Q: What is the target, and where does the binder sit on it? These are my starting sequences.

Target: MGISGLVANNFLKKYSFNRSLCIYRDNKDGYGGSARGDRNFLSQIKTIPLIQAGGHEEAFGLSFAKEDFKKVIKSLQAL

Nanobody: QVQLVESGGGLVQPGGRLRLSCAASGFTFSLSSMQWYRQSPGTERELVAAIGWSGSNTDYGDSVKGRFTISRDNAKTTVYLEMNSLKPEDTATYYCSAWKGPNKYWGRGTQVTVSS

A: The target is a DHHA1 domain-containing protein from Helicobacter pylori, possibly just one domain of it. The site spans its Pro49–Ile51 loop, strand residues Gln52 and Ser63–Ala65, and helical residues including Glu67, Asp68 and Lys71. Numbering is sequential along each chain, not an antibody scheme. All structures and binding outcomes here are computed, not measured.

Q: Is the nanobody mutation G52W beneficial, detrimental or neutral?

A: Strongly detrimental, by prediction. Binder Gly52 in CDR2 only grazes target Pro49, and tryptophan leaves no reliably modelled complex. Its large ring may not fit beside the loop.

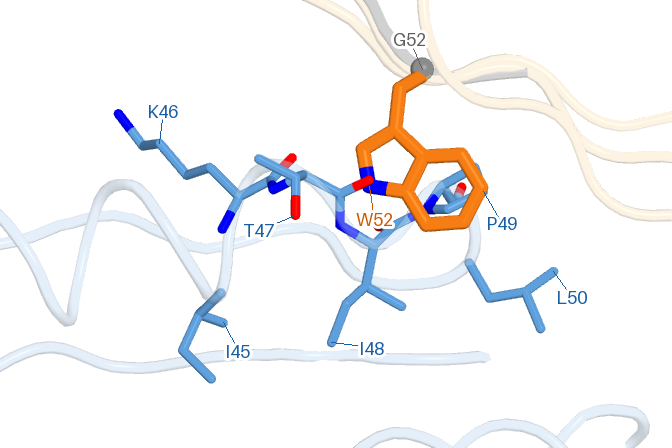
G52W near target Thr47, Pro49 and Leu50, with the old side chain gray, the new one orange and target residues blue. The close-ups each come from a single predicted structure, whose polar contacts are dashed; the discussion ignores those that don't recur across predictions.

Q: What does A50F do to binding?

A: It greatly weakens predicted binding. The methyl of binder Ala50, in CDR2, rests against target Pro49 and Leu50. With phenylalanine no convincing arrangement emerges, suggesting a tight space.

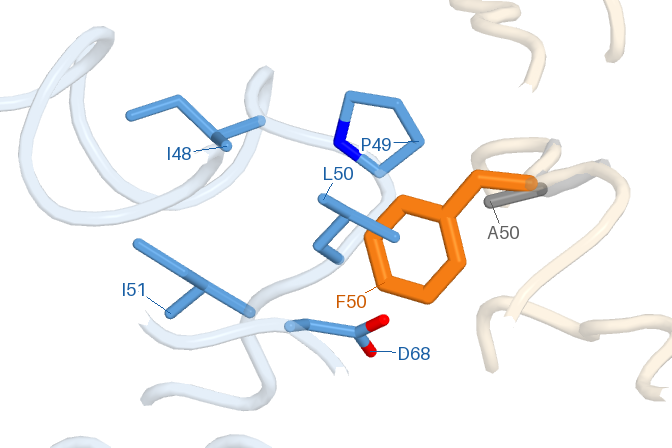
A50F beside target Pro49, Leu50 and Ile51.

Q: Should I expect S33P/G52D to boost binding?

A: No, expect a steep decline. Binder Ser33 in CDR1 hydrogen-bonds to the backbone of target Pro49, which proline cannot do, while aspartate adds charge nearby. The mutant has no dependable placement, and neither mutation can be blamed alone.

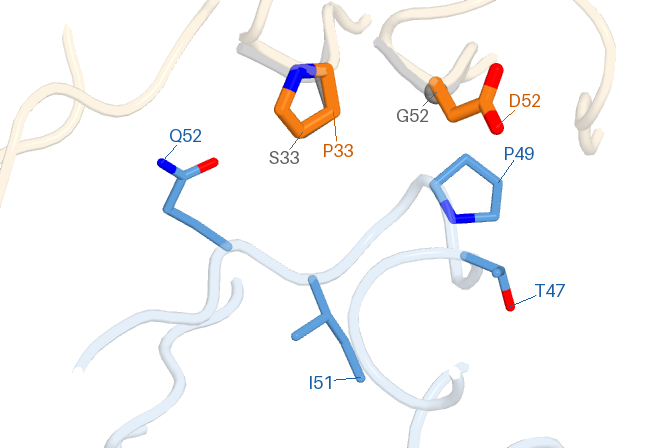
S33P/G52D near target Thr47, Pro49 and Gln52.

Q: How would you characterise the outcome of D59P?

A: Severely impaired binding is predicted. Binder Asp59 in CDR2 forms a salt bridge with target Lys71. Proline removes the charge and may distort the binder's strand, and the complex becomes uncertain.

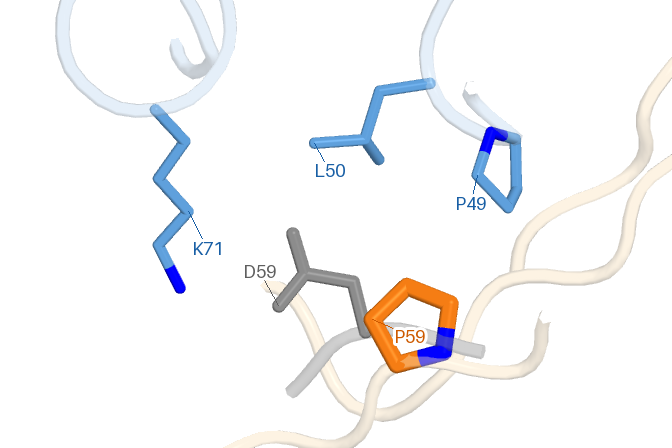
D59P near target Pro49, Leu50 and Lys71.

Q: Is A50L likely to be harmful?

A: Yes, it is predicted to be very harmful. Alanine's fit against target Pro49 and Leu50 gives way to no credible complex. Leucine is hydrophobic too, so size is the likely problem, as with phenylalanine.

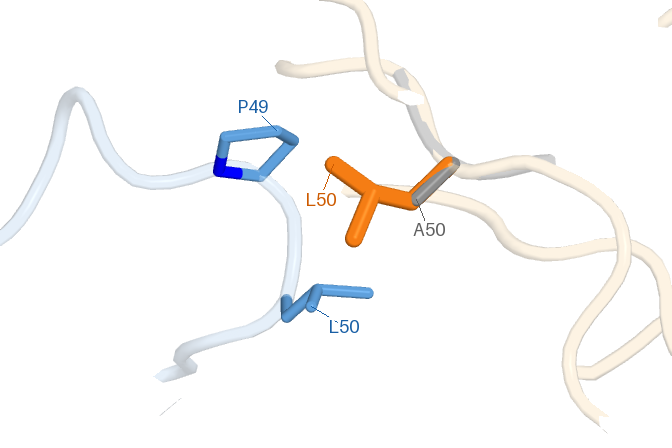
A50L beside target Pro49 and Leu50.

Q: Which label suits D59I?

A: Highly beneficial in the prediction, making this the working design. Binder Ile59 gives up the salt bridge but still touches target Lys71, and now reaches Pro49 and Leu50, a nonpolar patch that probably prefers a hydrocarbon. Binder Asp62 takes over the bridge to Lys71, and the backbone of binder Gly101 gains a hydrogen bond to target Gln52.

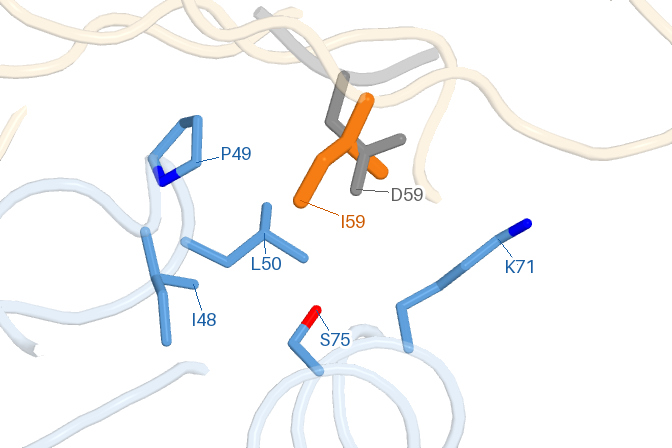
D59I with target Pro49, Leu50 and Lys71.

Q: What does T58M/W99N do to that design?

A: It sharply weakens modelled binding, leaving no trustworthy pose. Binder Thr58 hardly meets the target, whereas Trp99 in CDR3 lies against target Gln52, Ser63 and Phe64. Losing that ring is the likelier cause, though the pair cannot establish it.

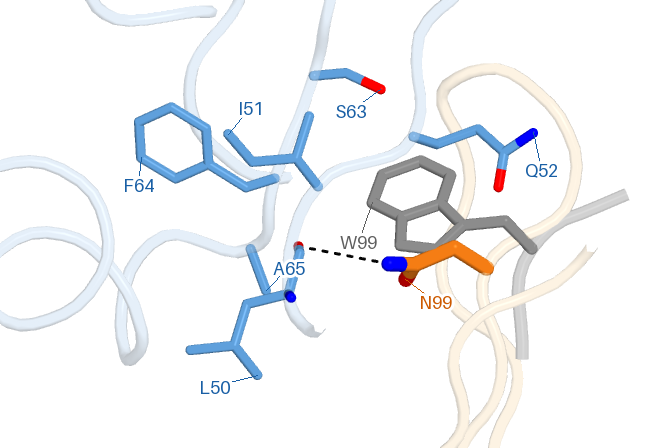
W99N with target Gln52, Ser63 and Phe64.

Q: Should I expect a boost from G101N?

A: No, expect a decline. Binder Asn101 in CDR3 keeps the backbone bond to target Gln52 and adds contact with Ser63. However, binder Gln35 and Asn57 lose their hydrogen bonds to the target backbone, which may outweigh the gain.

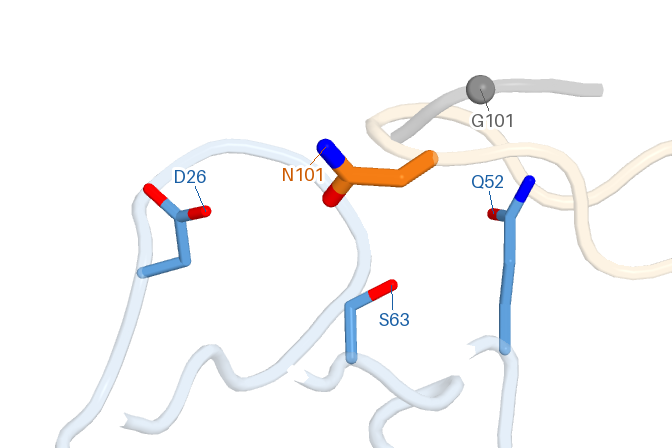
G101N with target Asp26, Gln52 and Ser63.

Q: Characterise the outcome of W99Y.

A: Predicted binding is essentially unchanged, so tryptophan stays. Binder Tyr99 still touches target Gln52 but trades packing against Ser63 and Phe64 for a hydrogen bond to the Ala65 backbone, apparently an even exchange.

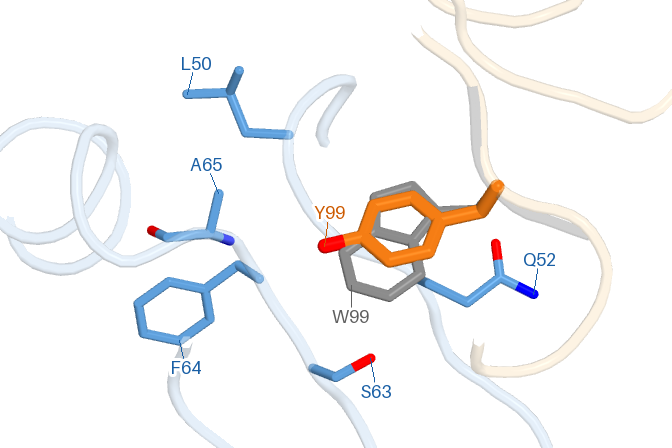
W99Y with target Gln52, Ser63, Phe64 and Ala65.

Q: Is G52V/I59L likely to be harmful?

A: Yes, harm is predicted. Binder Val52 gains contact with target Thr47 and Pro49, but binder Leu59 and Asn57 both lose Pro49. Isoleucine's branching may fit this patch better, although the two mutations are not separated.

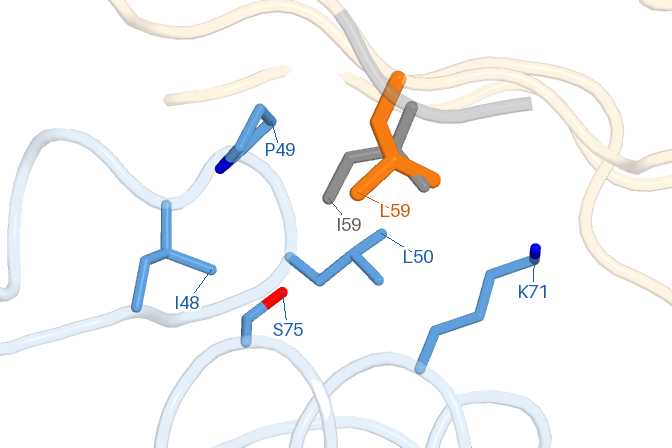
I59L with target Pro49, Leu50 and Lys71.

Q: Is W99A/K104Y beneficial, detrimental or neutral?

A: Very detrimental, as modelled, with no reliable placement. Alanine removes the binder's ring from target Gln52, Ser63 and Phe64, while tyrosine replaces a CDR3 lysine that touched target Ala65. Either could contribute.

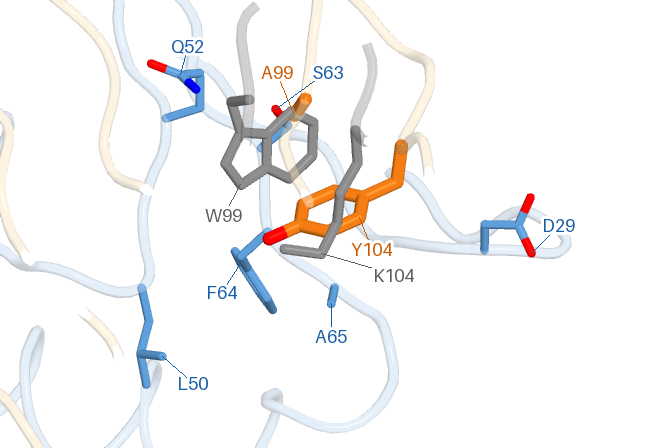
W99A/K104Y near target Gln52, Phe64 and Ala65.

Q: What does G101W/K104R do?

A: It weakens predicted binding greatly. Binder Trp101 hydrogen-bonds to target Asp26, and binder Arg104 forms salt bridges with target Glu67 and Asp68. Yet in the binder, Arg45 loses its bridge to Glu67, Tyr37 its packing against Asp68, and Gln35 its bond to the target loop. The new contacts seem to displace more valuable ones.

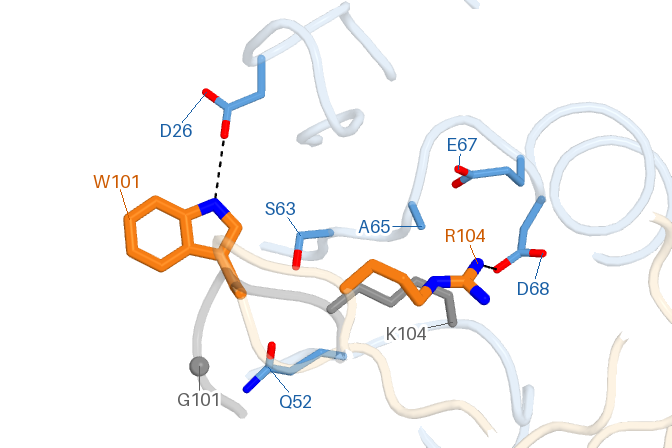
G101W/K104R with target Asp26, Gln52, Glu67 and Asp68.

Q: Should S33I/T58F boost binding?

A: No, expect a large decline. Binder Ser33 touches only target Pro49, whereas Ile33 extends along Pro49 to Gln52; binder Phe58 stays peripheral. The same Gln35, Tyr37 and Arg45 contacts disappear, perhaps because added bulk changes how the nanobody sits.

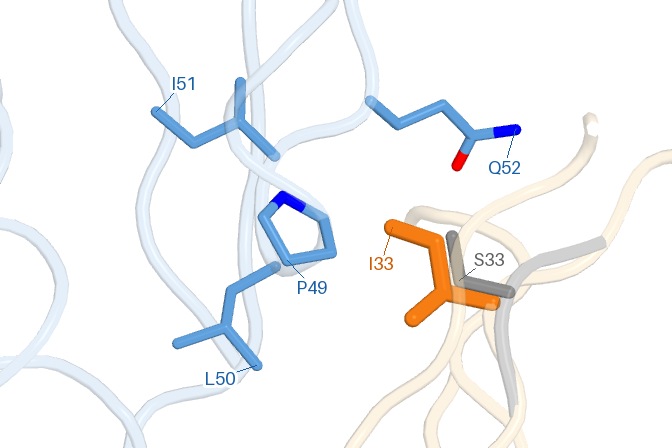
S33I with target Pro49, Leu50, Ile51 and Gln52.

Q: How would you characterise S33P alone?

A: Improved binding is predicted, and it joins D59I in the working design. Like serine, binder Pro33 rests against target Pro49. Binder Leu47 regains contact with target Lys71, while binder Asn57 and Tyr60 lose hydrogen bonds. These contacts do not clearly explain the gain; the compact ring may steady CDR1.

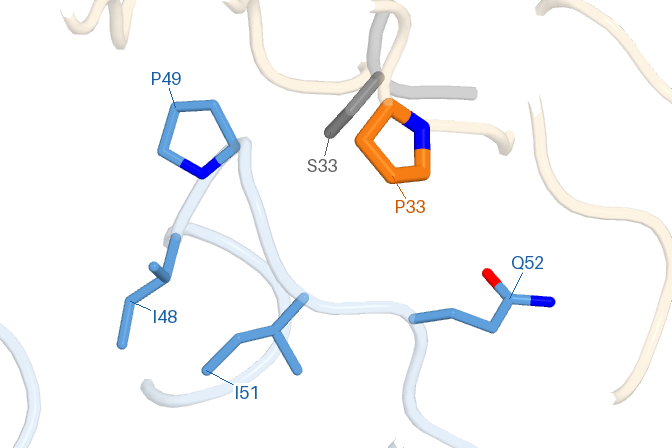
S33P with target Pro49, Ile51 and Gln52.

Q: Is P33M likely to be harmful?

A: Yes, severely so in the prediction. Binder Met33 reaches target Ile51 as well as Pro49, but binder Leu47 loses target Lys71 and binder Asn57 loses Pro49. A long, flexible side chain seems less suitable here than a compact one.

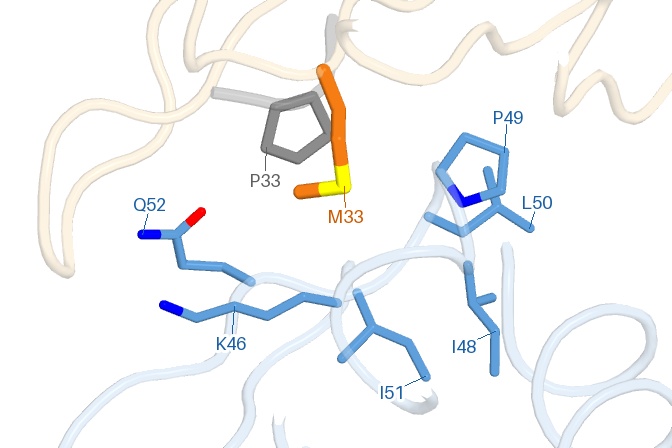
P33M with target Pro49 and Ile51.

Q: Which label fits G52D/W99Y?

A: Beneficial, by prediction, and both enter the working design. Binder Asp52 lies against target Thr47 and Pro49, where glycine offered little. Binder Tyr99 keeps tryptophan's packing and adds hydrogen bonds to the backbone of target Phe64 and Ala65, while binder Trp53 gains contact with target Lys46. Neither mutation earns sole credit, and their earlier results suggest that the surrounding sequence matters.

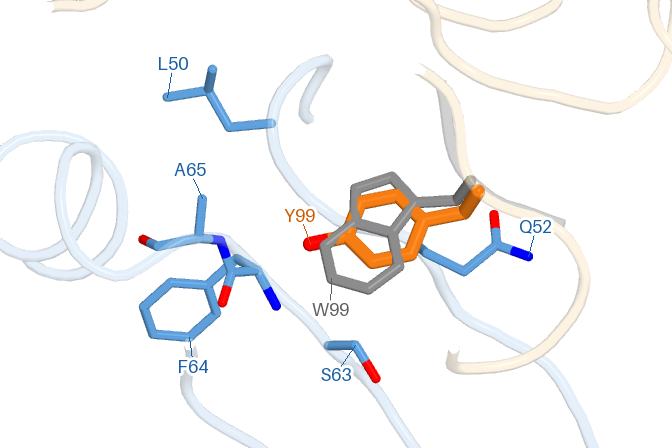
W99Y with target Gln52, Ser63, Phe64 and Ala65.

Q: What does Q35F do to binding?

A: It drastically weakens computed binding, and no convincing complex remains. Binder Gln35 in CDR1 hydrogen-bonds to the backbone of target Pro49. Phenylalanine cannot supply that bond and may crowd the loop.

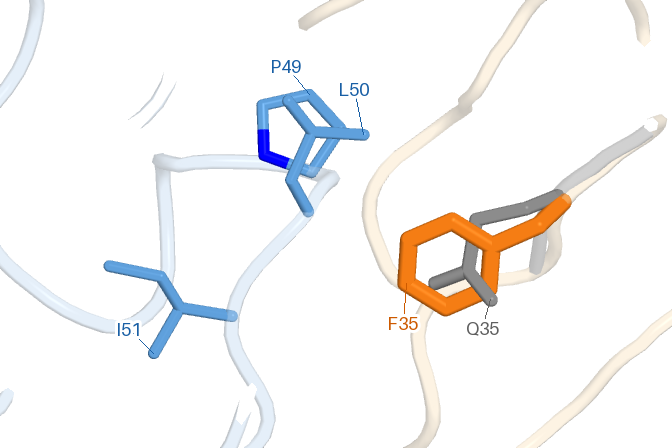
Q35F near target Pro49, Leu50 and Ile51.

Q: Should I expect D52F/Y99L to boost binding?

A: No, expect a sharp decline, with the pose uncertain. Phenylalanine brings bulk beside target Thr47 and Pro49, and leucine lacks the ring and hydroxyl that tyrosine presented to the target strands. Both are plausible causes.

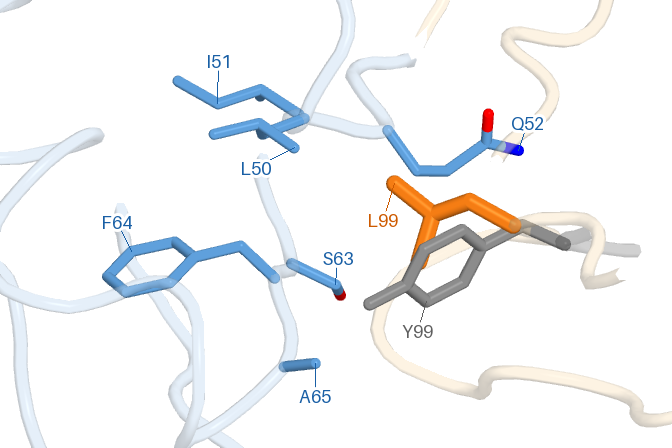
Y99L near target Gln52, Ser63, Phe64 and Ala65.

Q: Characterise the outcome of Y99G.

A: Greatly impaired binding is predicted. Binder Gly99 makes no consistent target contact, and the nanobody shifts: its Gln35 and Ala50 lose their interactions with target Pro49, and its Arg45 loses the bridge to target Glu67. The aromatic ring probably helps anchor the whole interface.

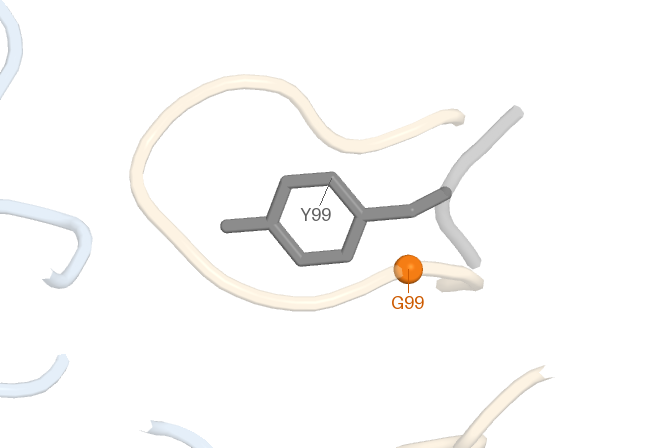
Y99G, with no target residue close enough to be drawn.

Q: Which design is best overall?

A: The one carrying S33P/G52D/D59I/W99Y, with a confidently modelled interface and far better predicted binding than the start.

Its sequence: QVQLVESGGGLVQPGGRLRLSCAASGFTFSLSPMQWYRQSPGTERELVAAIDWSGSNTIYGDSVKGRFTISRDNAKTTVYLEMNSLKPEDTATYYCSAYKGPNKYWGRGTQVTVSS

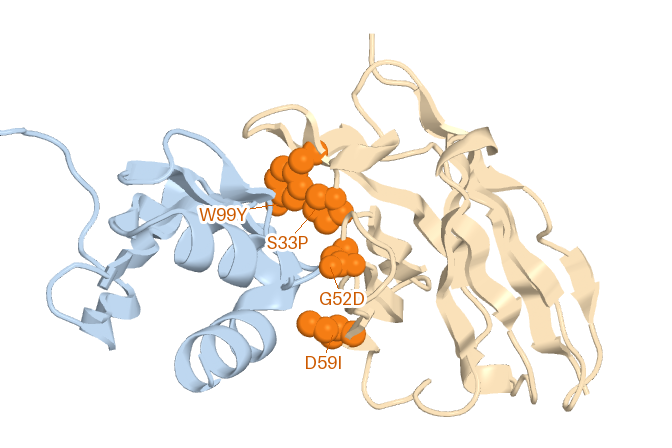
The final complex, with the target pale blue, the binder pale orange and the side chains that differ from the start as orange spheres.

Q: What does this target want from a binder?

A: The predictions favor a close fit around target Pro49 and Leu50, supplied by the binder's hydrophobic Ile59, small Ala50, compact Pro33 and hydrogen-bonding Gln35. Against target Gln52 and Ser63–Ala65 they favor an aromatic residue at binder position 99, best as tyrosine paired with Asp52, and glycine at 101. The best design also matches binder Arg45, Tyr37 and Asp62 with target Glu67, Asp68 and Lys71, respectively.

On the binder, they disfavor bulk at 33 and 50, large rings at 35 and 52, proline at 59, loss of the ring at 99, and new contacts that cost Gln35 its bond to the target backbone.